# Reading a nanobody interface on a PIN-like protein

The target is a DUF5615 family PIN-like protein from Planctomycetota: MGMTLRYLLDENQRGVLWHVIQRHNARGIDPIDAVRVGDVPELPLGSDDATILRWAEREERILVTFDRSSMSQHLVEHQAAGNHCPGIFLVLSDSKPVNVVTFLVLAAYASESSEWRDWIKYVD

The starting binder is a nanobody: QVQLQESGGGLVQAGGSLRLSCAASGSISSSNWMGWYRQAPGKQREFVAISKGGRSGYAGSVKGRFTISRDNAKNTVYLQMNSLEPEDTAVYYCNVGIRKRDYWGQGTQVTVSA

Structure prediction before any mutation:
């Protein structure tokens, strides 16, 4: 199965996780498609969760974030407005970046996009 | 609602092997997300292994020594642990994703003596 998922990393994931993803992709095996808040013109640094969720829905990208404080409420509000999300992967704050990339790769090549719609999945 | 029950833990000498089992009360399939995690005393829970759709991934510390597998006829997920080290001592938890919900077992203790 080819790559079925694309990702959006929030601004808190711009550092080590982004770097590990880029190194993984440079190996040329099972590359994953990820972009960052701050690198997309419509999502400058500091973009609020509601804006990020609307953009992620439009672009069909799963949001990868480790900020769990308000994201569940913002997702509920997003859904109440008649919208949907492609999925949210909540990375636990103590997760090792290489383990997160293992999960992202496996999800992108072994799952259907519909499995994640409107769901918050916690990732180690 | 699915219930998961781990078993197969115990005390083993370094270099030994154990096979953990995770029995699910409902049907599981190769399309379901499954994984194993562990938590040592005083430490944060850490990822061990994940599997879906015939693919598997492992934490670096266990790669080559541990193997995740499943027996769909028995609704059971396994973790084969070889070449055990004292650093593998932890409570091991099974995780299965079904219908957009994560289910967790209560854990099974693995103790590896020097």

The site centres on the target's helical residues Phe103, Leu106, Ala107 and Trp116. Around them lie charged Asp30, Lys96 and Glu115, and a strand carrying Trp119 and Lys121. Numbering runs sequentially along each chain, without an antibody scheme.

All structures and outcomes here are model predictions, unverified by experiment. Each round changes the best binder so far, called the working design.

## The charged rim

Round 1. How would Arg55Ser + Asp102Glu alter the binder's engagement with the target?

Result: Predicted engagement weakens greatly, and no reliable pose emerges. In CDR2, Arg55 pairs with target Asp30 and lies against Leu106 and Tyr109; serine is too short and uncharged to do the same. CDR3's Glu102 keeps the charge that pairs with target Lys121, making Ser55 the likelier culprit.

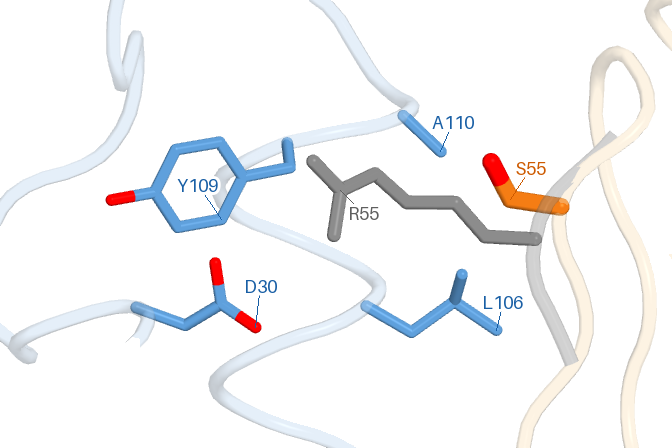
Arg55Ser near target Asp30, Leu106 and Tyr109, with the old side chain gray, the new orange and the target blue. Throughout, dashed lines are the polar contacts of just the one model drawn; the text goes by what most predictions agree on, which may be fewer bonds.

Round 2. Where does Lys52Gly + Ser56Lys + Lys100Arg + Arg101Tyr land relative to the working design?

Result: Far below it in the prediction, with no trustworthy placement. CDR2's Lys52 rests on target Ala110 and Ser111 and forms a salt bridge with Glu115. Glycine offers neither packing nor charge, though the other changes may contribute.

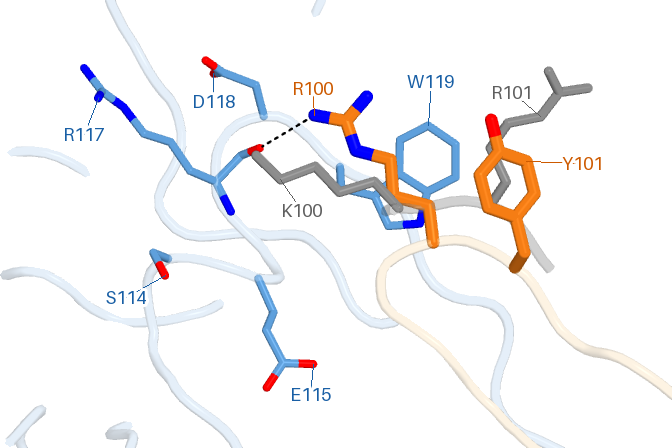
Lys100Arg + Arg101Tyr near target Glu115, Arg117 and Trp119.

## The hydrophobic patch and the CDR3 edge

Round 3. What's the binding verdict on Trp33Leu + Ser56Asn + Asn95Leu + Asp102Phe?

Result: Unfavorable, with much weaker predicted binding and an uncertain pose. CDR1's Trp33 covers target Phe103, Leu106, Ala107 and Trp116, a surface leucine may be too small to fill. Phe102 also cannot form a salt bridge with target Lys121.

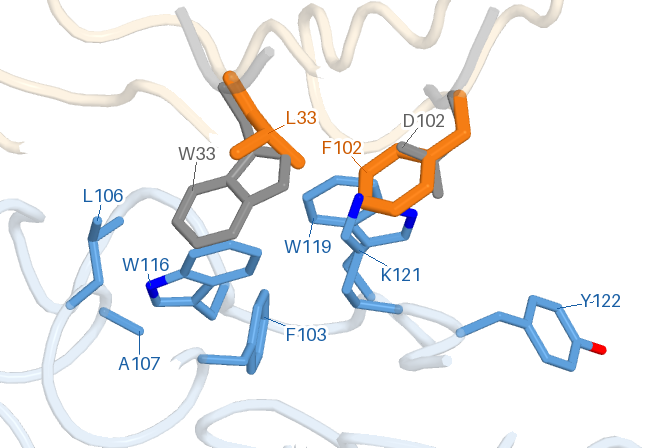
Trp33Leu + Asp102Phe, overlaid on the earlier pose, near target Phe103, Trp116 and Lys121.

Round 4. Does Trp33Met + Tyr58Thr + Lys100Leu + Asp102Tyr gain or lose affinity?

Result: It loses much predicted affinity and finds no dependable pose. Methionine lacks tryptophan's flat face, while leucine cannot supply Lys100's side-chain hydrogen bond to the backbone of target Arg117. Either could matter.

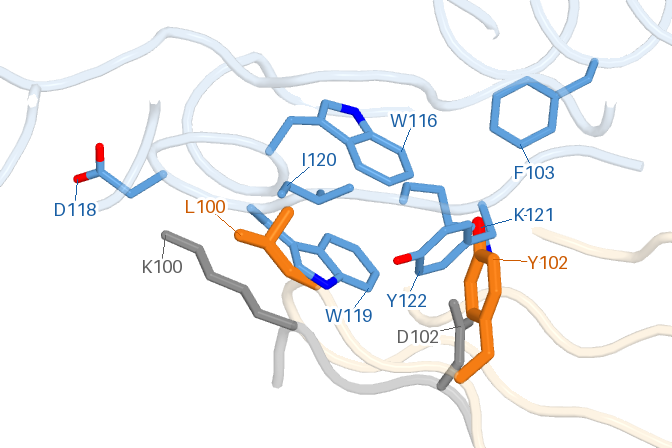
Lys100Leu + Asp102Tyr, overlaid on the earlier pose, near target Trp119 and Lys121.

Round 5. Does Gly97Ile + Lys100Arg help, hurt or make no difference?

Result: It helps predicted binding and becomes the working design. Arginine's branched tip hydrogen-bonds to the target backbone at Glu115 as well as Arg117, and the residue still lies against Trp119. Ile97 grazes target Trp119 and Lys121, where glycine had no steady contact.

Binder Trp33 also gains a hydrogen bond to Glu115. Together these gains apparently outweigh losing binder Tyr37's contact with target Asp124 and Asp102's salt bridge.

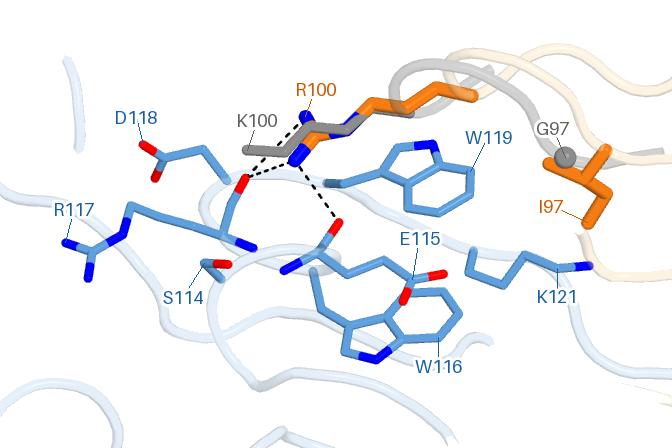
Gly97Ile + Lys100Arg near target Glu115, Arg117, Trp119 and Lys121.

Round 6. How would Ile50Phe + Lys52Gln + Ile97Val + Arg100His affect engagement?

Result: Modelled engagement drops sharply, leaving the pose unresolved. Gln52 lacks the charge for target Glu115, and His100 may not reach the backbone as arginine does. Phe50 could also crowd target Phe103 and Leu106, which isoleucine already contacts.

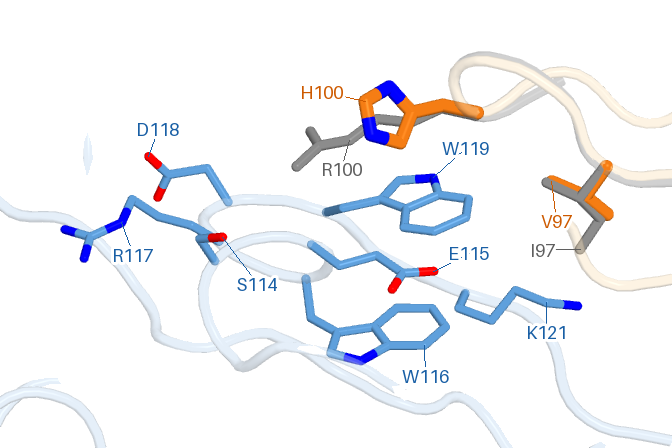
Ile97Val + Arg100His, overlaid on the earlier pose, near target Glu115, Arg117 and Trp119.

## CDR2 and the neighbouring loops

Round 7. Where does Lys52Leu + Arg55Phe land against the working design?

Result: Far below it, the model predicts, without a credible pose. Both replacements could pack against a helix, but neither can pair with target Glu115 or Asp30. Hydrophobic bulk seems a poor substitute for these charges.

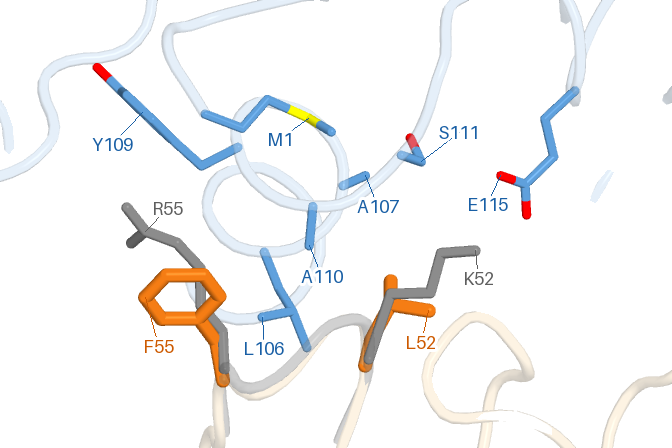
Lys52Leu + Arg55Phe, overlaid on the earlier pose, near target Leu106, Tyr109 and Glu115.

Round 8. What's the verdict on Trp33Tyr + Arg55Thr + Ser56Met + Gly57Ile?

Result: Unfavorable: predicted binding is far weaker and the placement unreliable. Thr55 gives up the charge facing target Asp30, and Tyr33 brings a hydroxyl to a largely nonpolar patch. Their effects cannot be separated from the added bulk at 56 and 57.

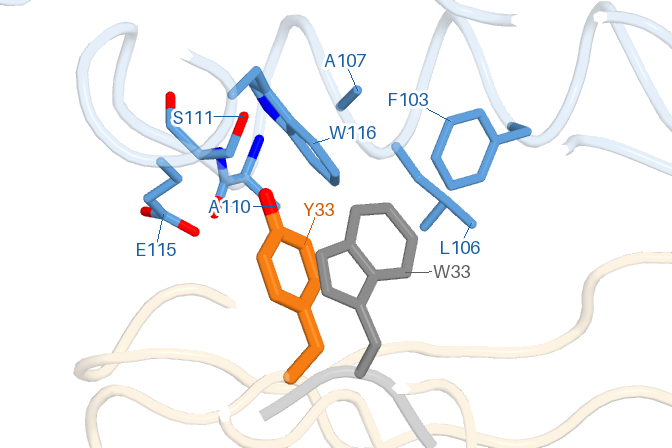
Trp33Tyr near target Phe103, Leu106 and Trp116.

Round 9. Does Ser51Thr + Arg55Phe + Ala59Leu + Arg100Tyr gain or lose affinity?

Result: Computed affinity falls steeply, and no convincing pose appears. Binder Ser51 and Ala59 only skim the target, so suspicion falls on the arginines. Aromatic rings are unlikely to reproduce their salt bridge and backbone hydrogen bonds.

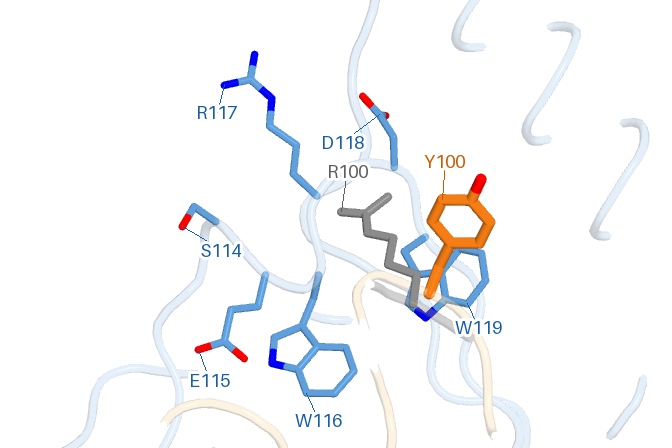
Arg100Tyr near target Glu115, Arg117 and Trp119.

Round 10. Is Lys52Gln + Ile97Met helpful, harmful or neutral?

Result: Very harmful to predicted binding, with the pose in doubt. Ile97 makes only glancing contact, which points toward position 52. Glutamine is polar, but target Glu115 probably needs a charged partner.

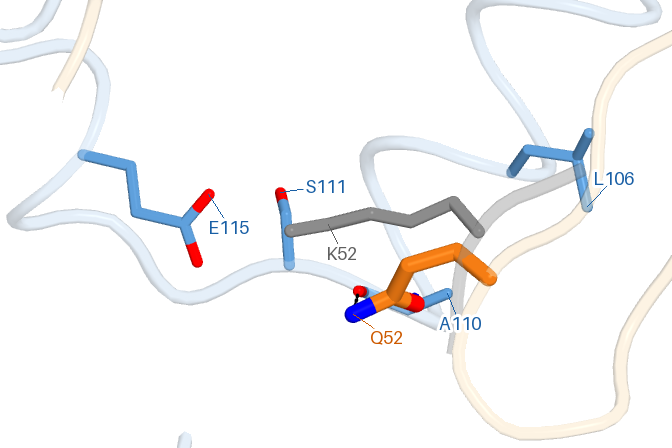
Lys52Gln near target Ala110, Ser111 and Glu115.

## The central helix and its borders

Round 11. How would Ser31Asn + Trp33Phe + Gly54Glu + Arg99Asn affect engagement?

Result: Predicted engagement strengthens, and this becomes the working design. Phe33 covers the same target residues as tryptophan, though it loses the hydrogen bond to Glu115. Binder Lys52 gains one to the backbone of target Ala110.

Binder positions 31, 54 and 99 make no steady target contact before or after. The smaller ring may let CDR2 settle better, but indirect effects of the other changes could equally explain the gain.

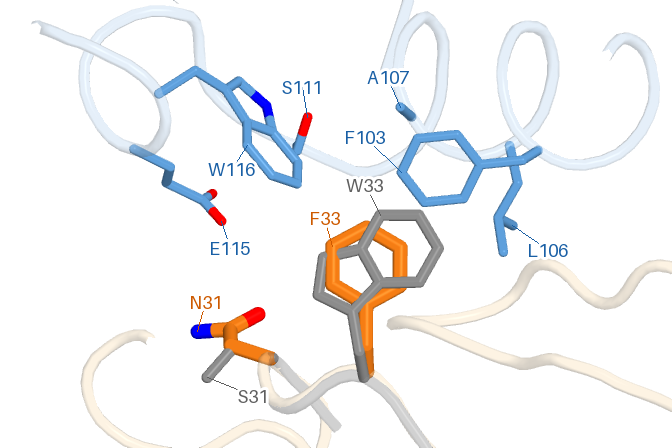
Ser31Asn + Trp33Phe near target Phe103, Leu106 and Trp116.

Round 12. Where does Ser51Tyr + Lys52Tyr + Arg55Ile + Asp102Trp land?

Result: Far below the working design in the model, which cannot place it reliably. Both CDR2 charges that pair with target acids disappear, and the three added aromatic side chains apparently cannot compensate.

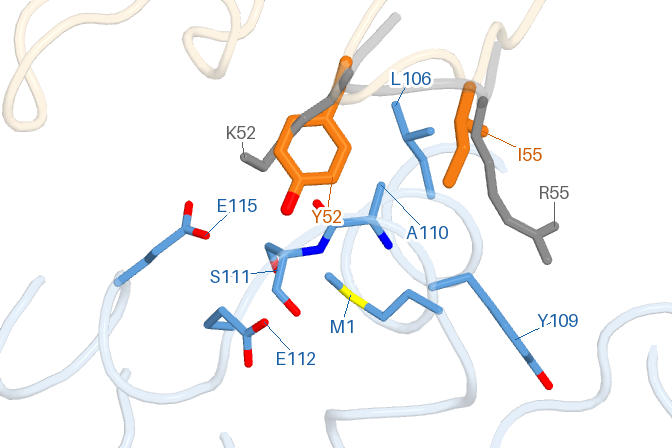
Lys52Tyr + Arg55Ile, overlaid on the earlier pose, near target Tyr109, Ala110 and Glu115.

Round 13. What's the verdict on Ile50Leu + Arg100Lys?

Result: Indifferent, with no real change in predicted binding, so the working design stays. Leu50 keeps contact with target Phe103 and Leu106. Lys100 hydrogen-bonds to the target backbone at Ser114 and Arg117, rather than Glu115 and Arg117.

Binder Phe33 trades target Phe103 for Ser111, while the Tyr37 contact and Asp102 salt bridge return. Preserving the chemistry seems to allow this reshuffling.

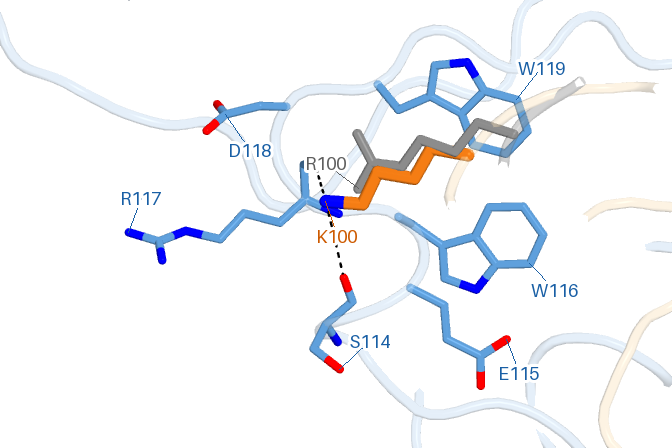
Arg100Lys near target Ser114, Arg117 and Trp119.

Round 14. Does Ser51Phe + Arg55Leu + Gly57Ser + Tyr58His gain or lose affinity?

Result: It loses a great deal of predicted affinity. Leu55 still touches target Tyr109 and Ala110, but loses Leu106 and the Asp30 salt bridge, a plausible cause. His58 drops a faint contact with target Thr102. Binder Asp102 regains its salt bridge and Phe33 reaches target Ser111, without rescuing the variant.

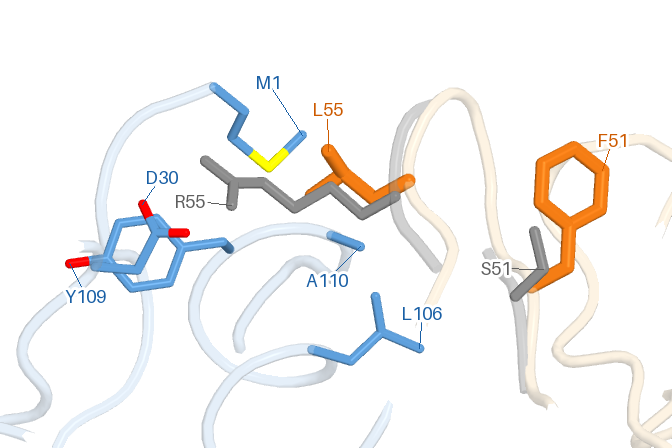
Ser51Phe + Arg55Leu near target Asp30, Tyr109 and Ala110.

Round 15. Does Phe33Tyr + Lys52Arg + Ser56Gly + Ile97Leu help, hurt or leave binding alone?

Result: It hurts predicted binding badly, and no firm pose remains. Arg52 keeps the charge, but its broader tip may fit poorly beside target Ala110. Tyr33's hydroxyl is another suspect, as is reshaping Ile97, which by now rests on target Lys121.

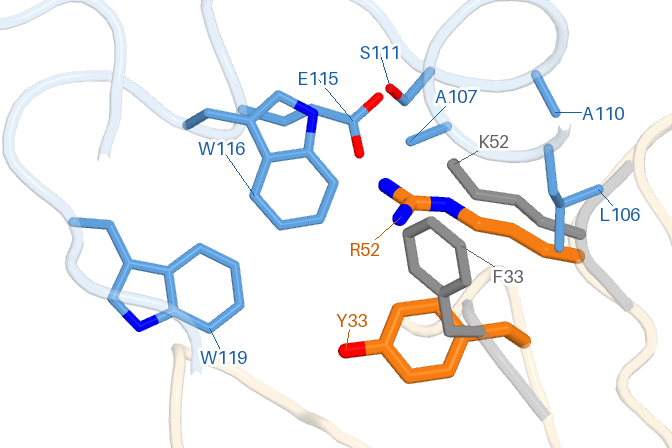
Phe33Tyr + Lys52Arg, overlaid on the earlier pose, near target Ala110, Glu115 and Trp116.

Round 16. How would Arg55Gly + Asp102Thr affect engagement?

Result: Expected engagement weakens severely, with no well-defined pose. Binder Asp102 only brushes target Lys121 in the working design, so losing Arg55's salt bridge and helix packing is the likelier cause.

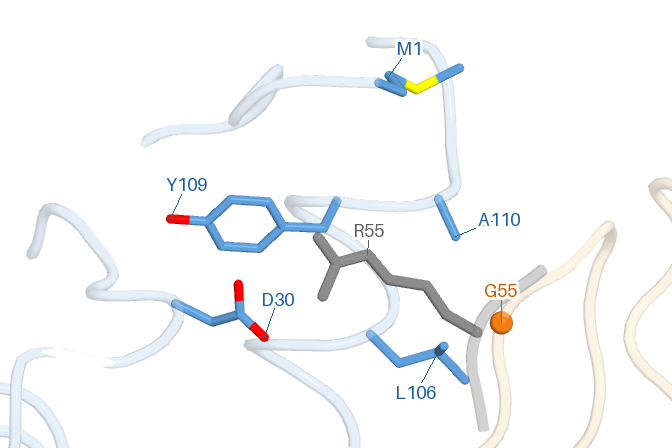
Arg55Gly, overlaid on the earlier pose, near target Asp30, Leu106 and Tyr109.

Round 17. Where does Phe33Leu + Ser56Thr land relative to the working design?

Result: Far below it in the prediction, and the pose shifts. Leu33 merely grazes target Leu106, losing Phe103, Ala107 and Trp116, while Thr56 loses serine's slight touch on Leu106. The patch seems to need a ring's broad surface.

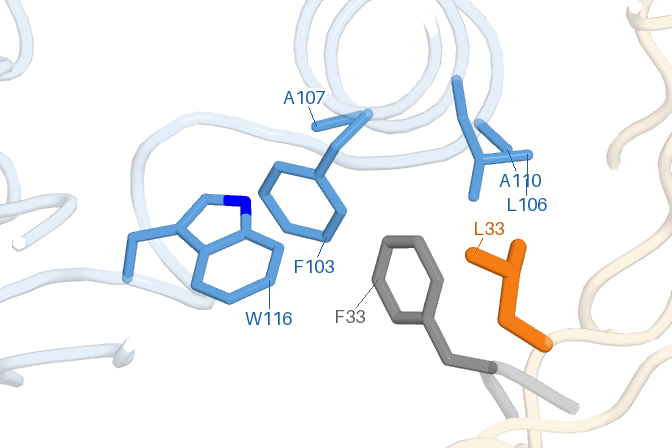
Phe33Leu near target Phe103, Leu106, Ala107 and Trp116.

## What the target asks of a binder

The best design comes from round 11, carrying Ser31Asn + Trp33Phe + Gly54Glu + Gly97Ile + Arg99Asn + Lys100Arg. It is predicted to bind far better than the start, with a confidently modelled interface.

Its sequence is: QVQLQESGGGLVQAGGSLRLSCAASGSISSNNFMGWYRQAPGKQREFVAISKGERSGYAGSVKGRFTISRDNAKNTVYLQMNSLEPEDTAVYYCNVIINRRDYWGQGTQVTVSA

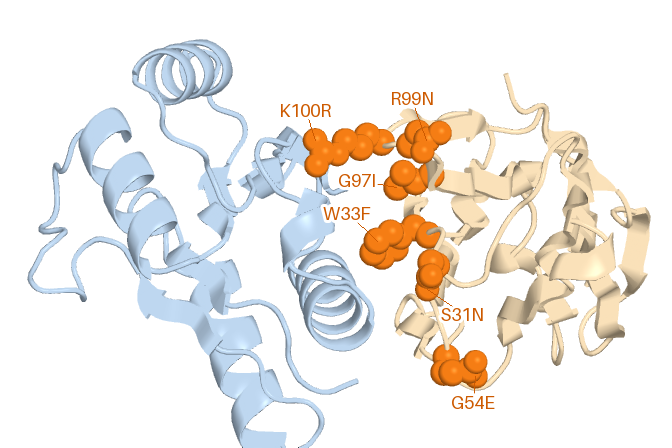
The final complex, with the target pale blue, the binder pale orange and changed side chains as orange spheres.

The predictions favor a hydrophobic centre ringed by long, positive side chains. Binder position 33 suits phenylalanine or tryptophan over target Phe103, Leu106, Ala107 and Trp116, supported by isoleucine or leucine at 50. Lys52 pairs with target Glu115, and Arg55 with Asp30. Position 100 suits arginine or lysine, bonding to the target backbone beside Trp119, while Ile97 rests on Lys121.

The binder's framework adds Gln44 against target Asp94, Glu46 against Lys96, and Phe47 against Asn99 and Thr102, though none of these is varied.

No position is tested alone, so the cautions are inferences. The predictions argue against leucine, methionine or tyrosine at 33, against uncharged residues at 100, and most consistently against replacing Lys52 or Arg55.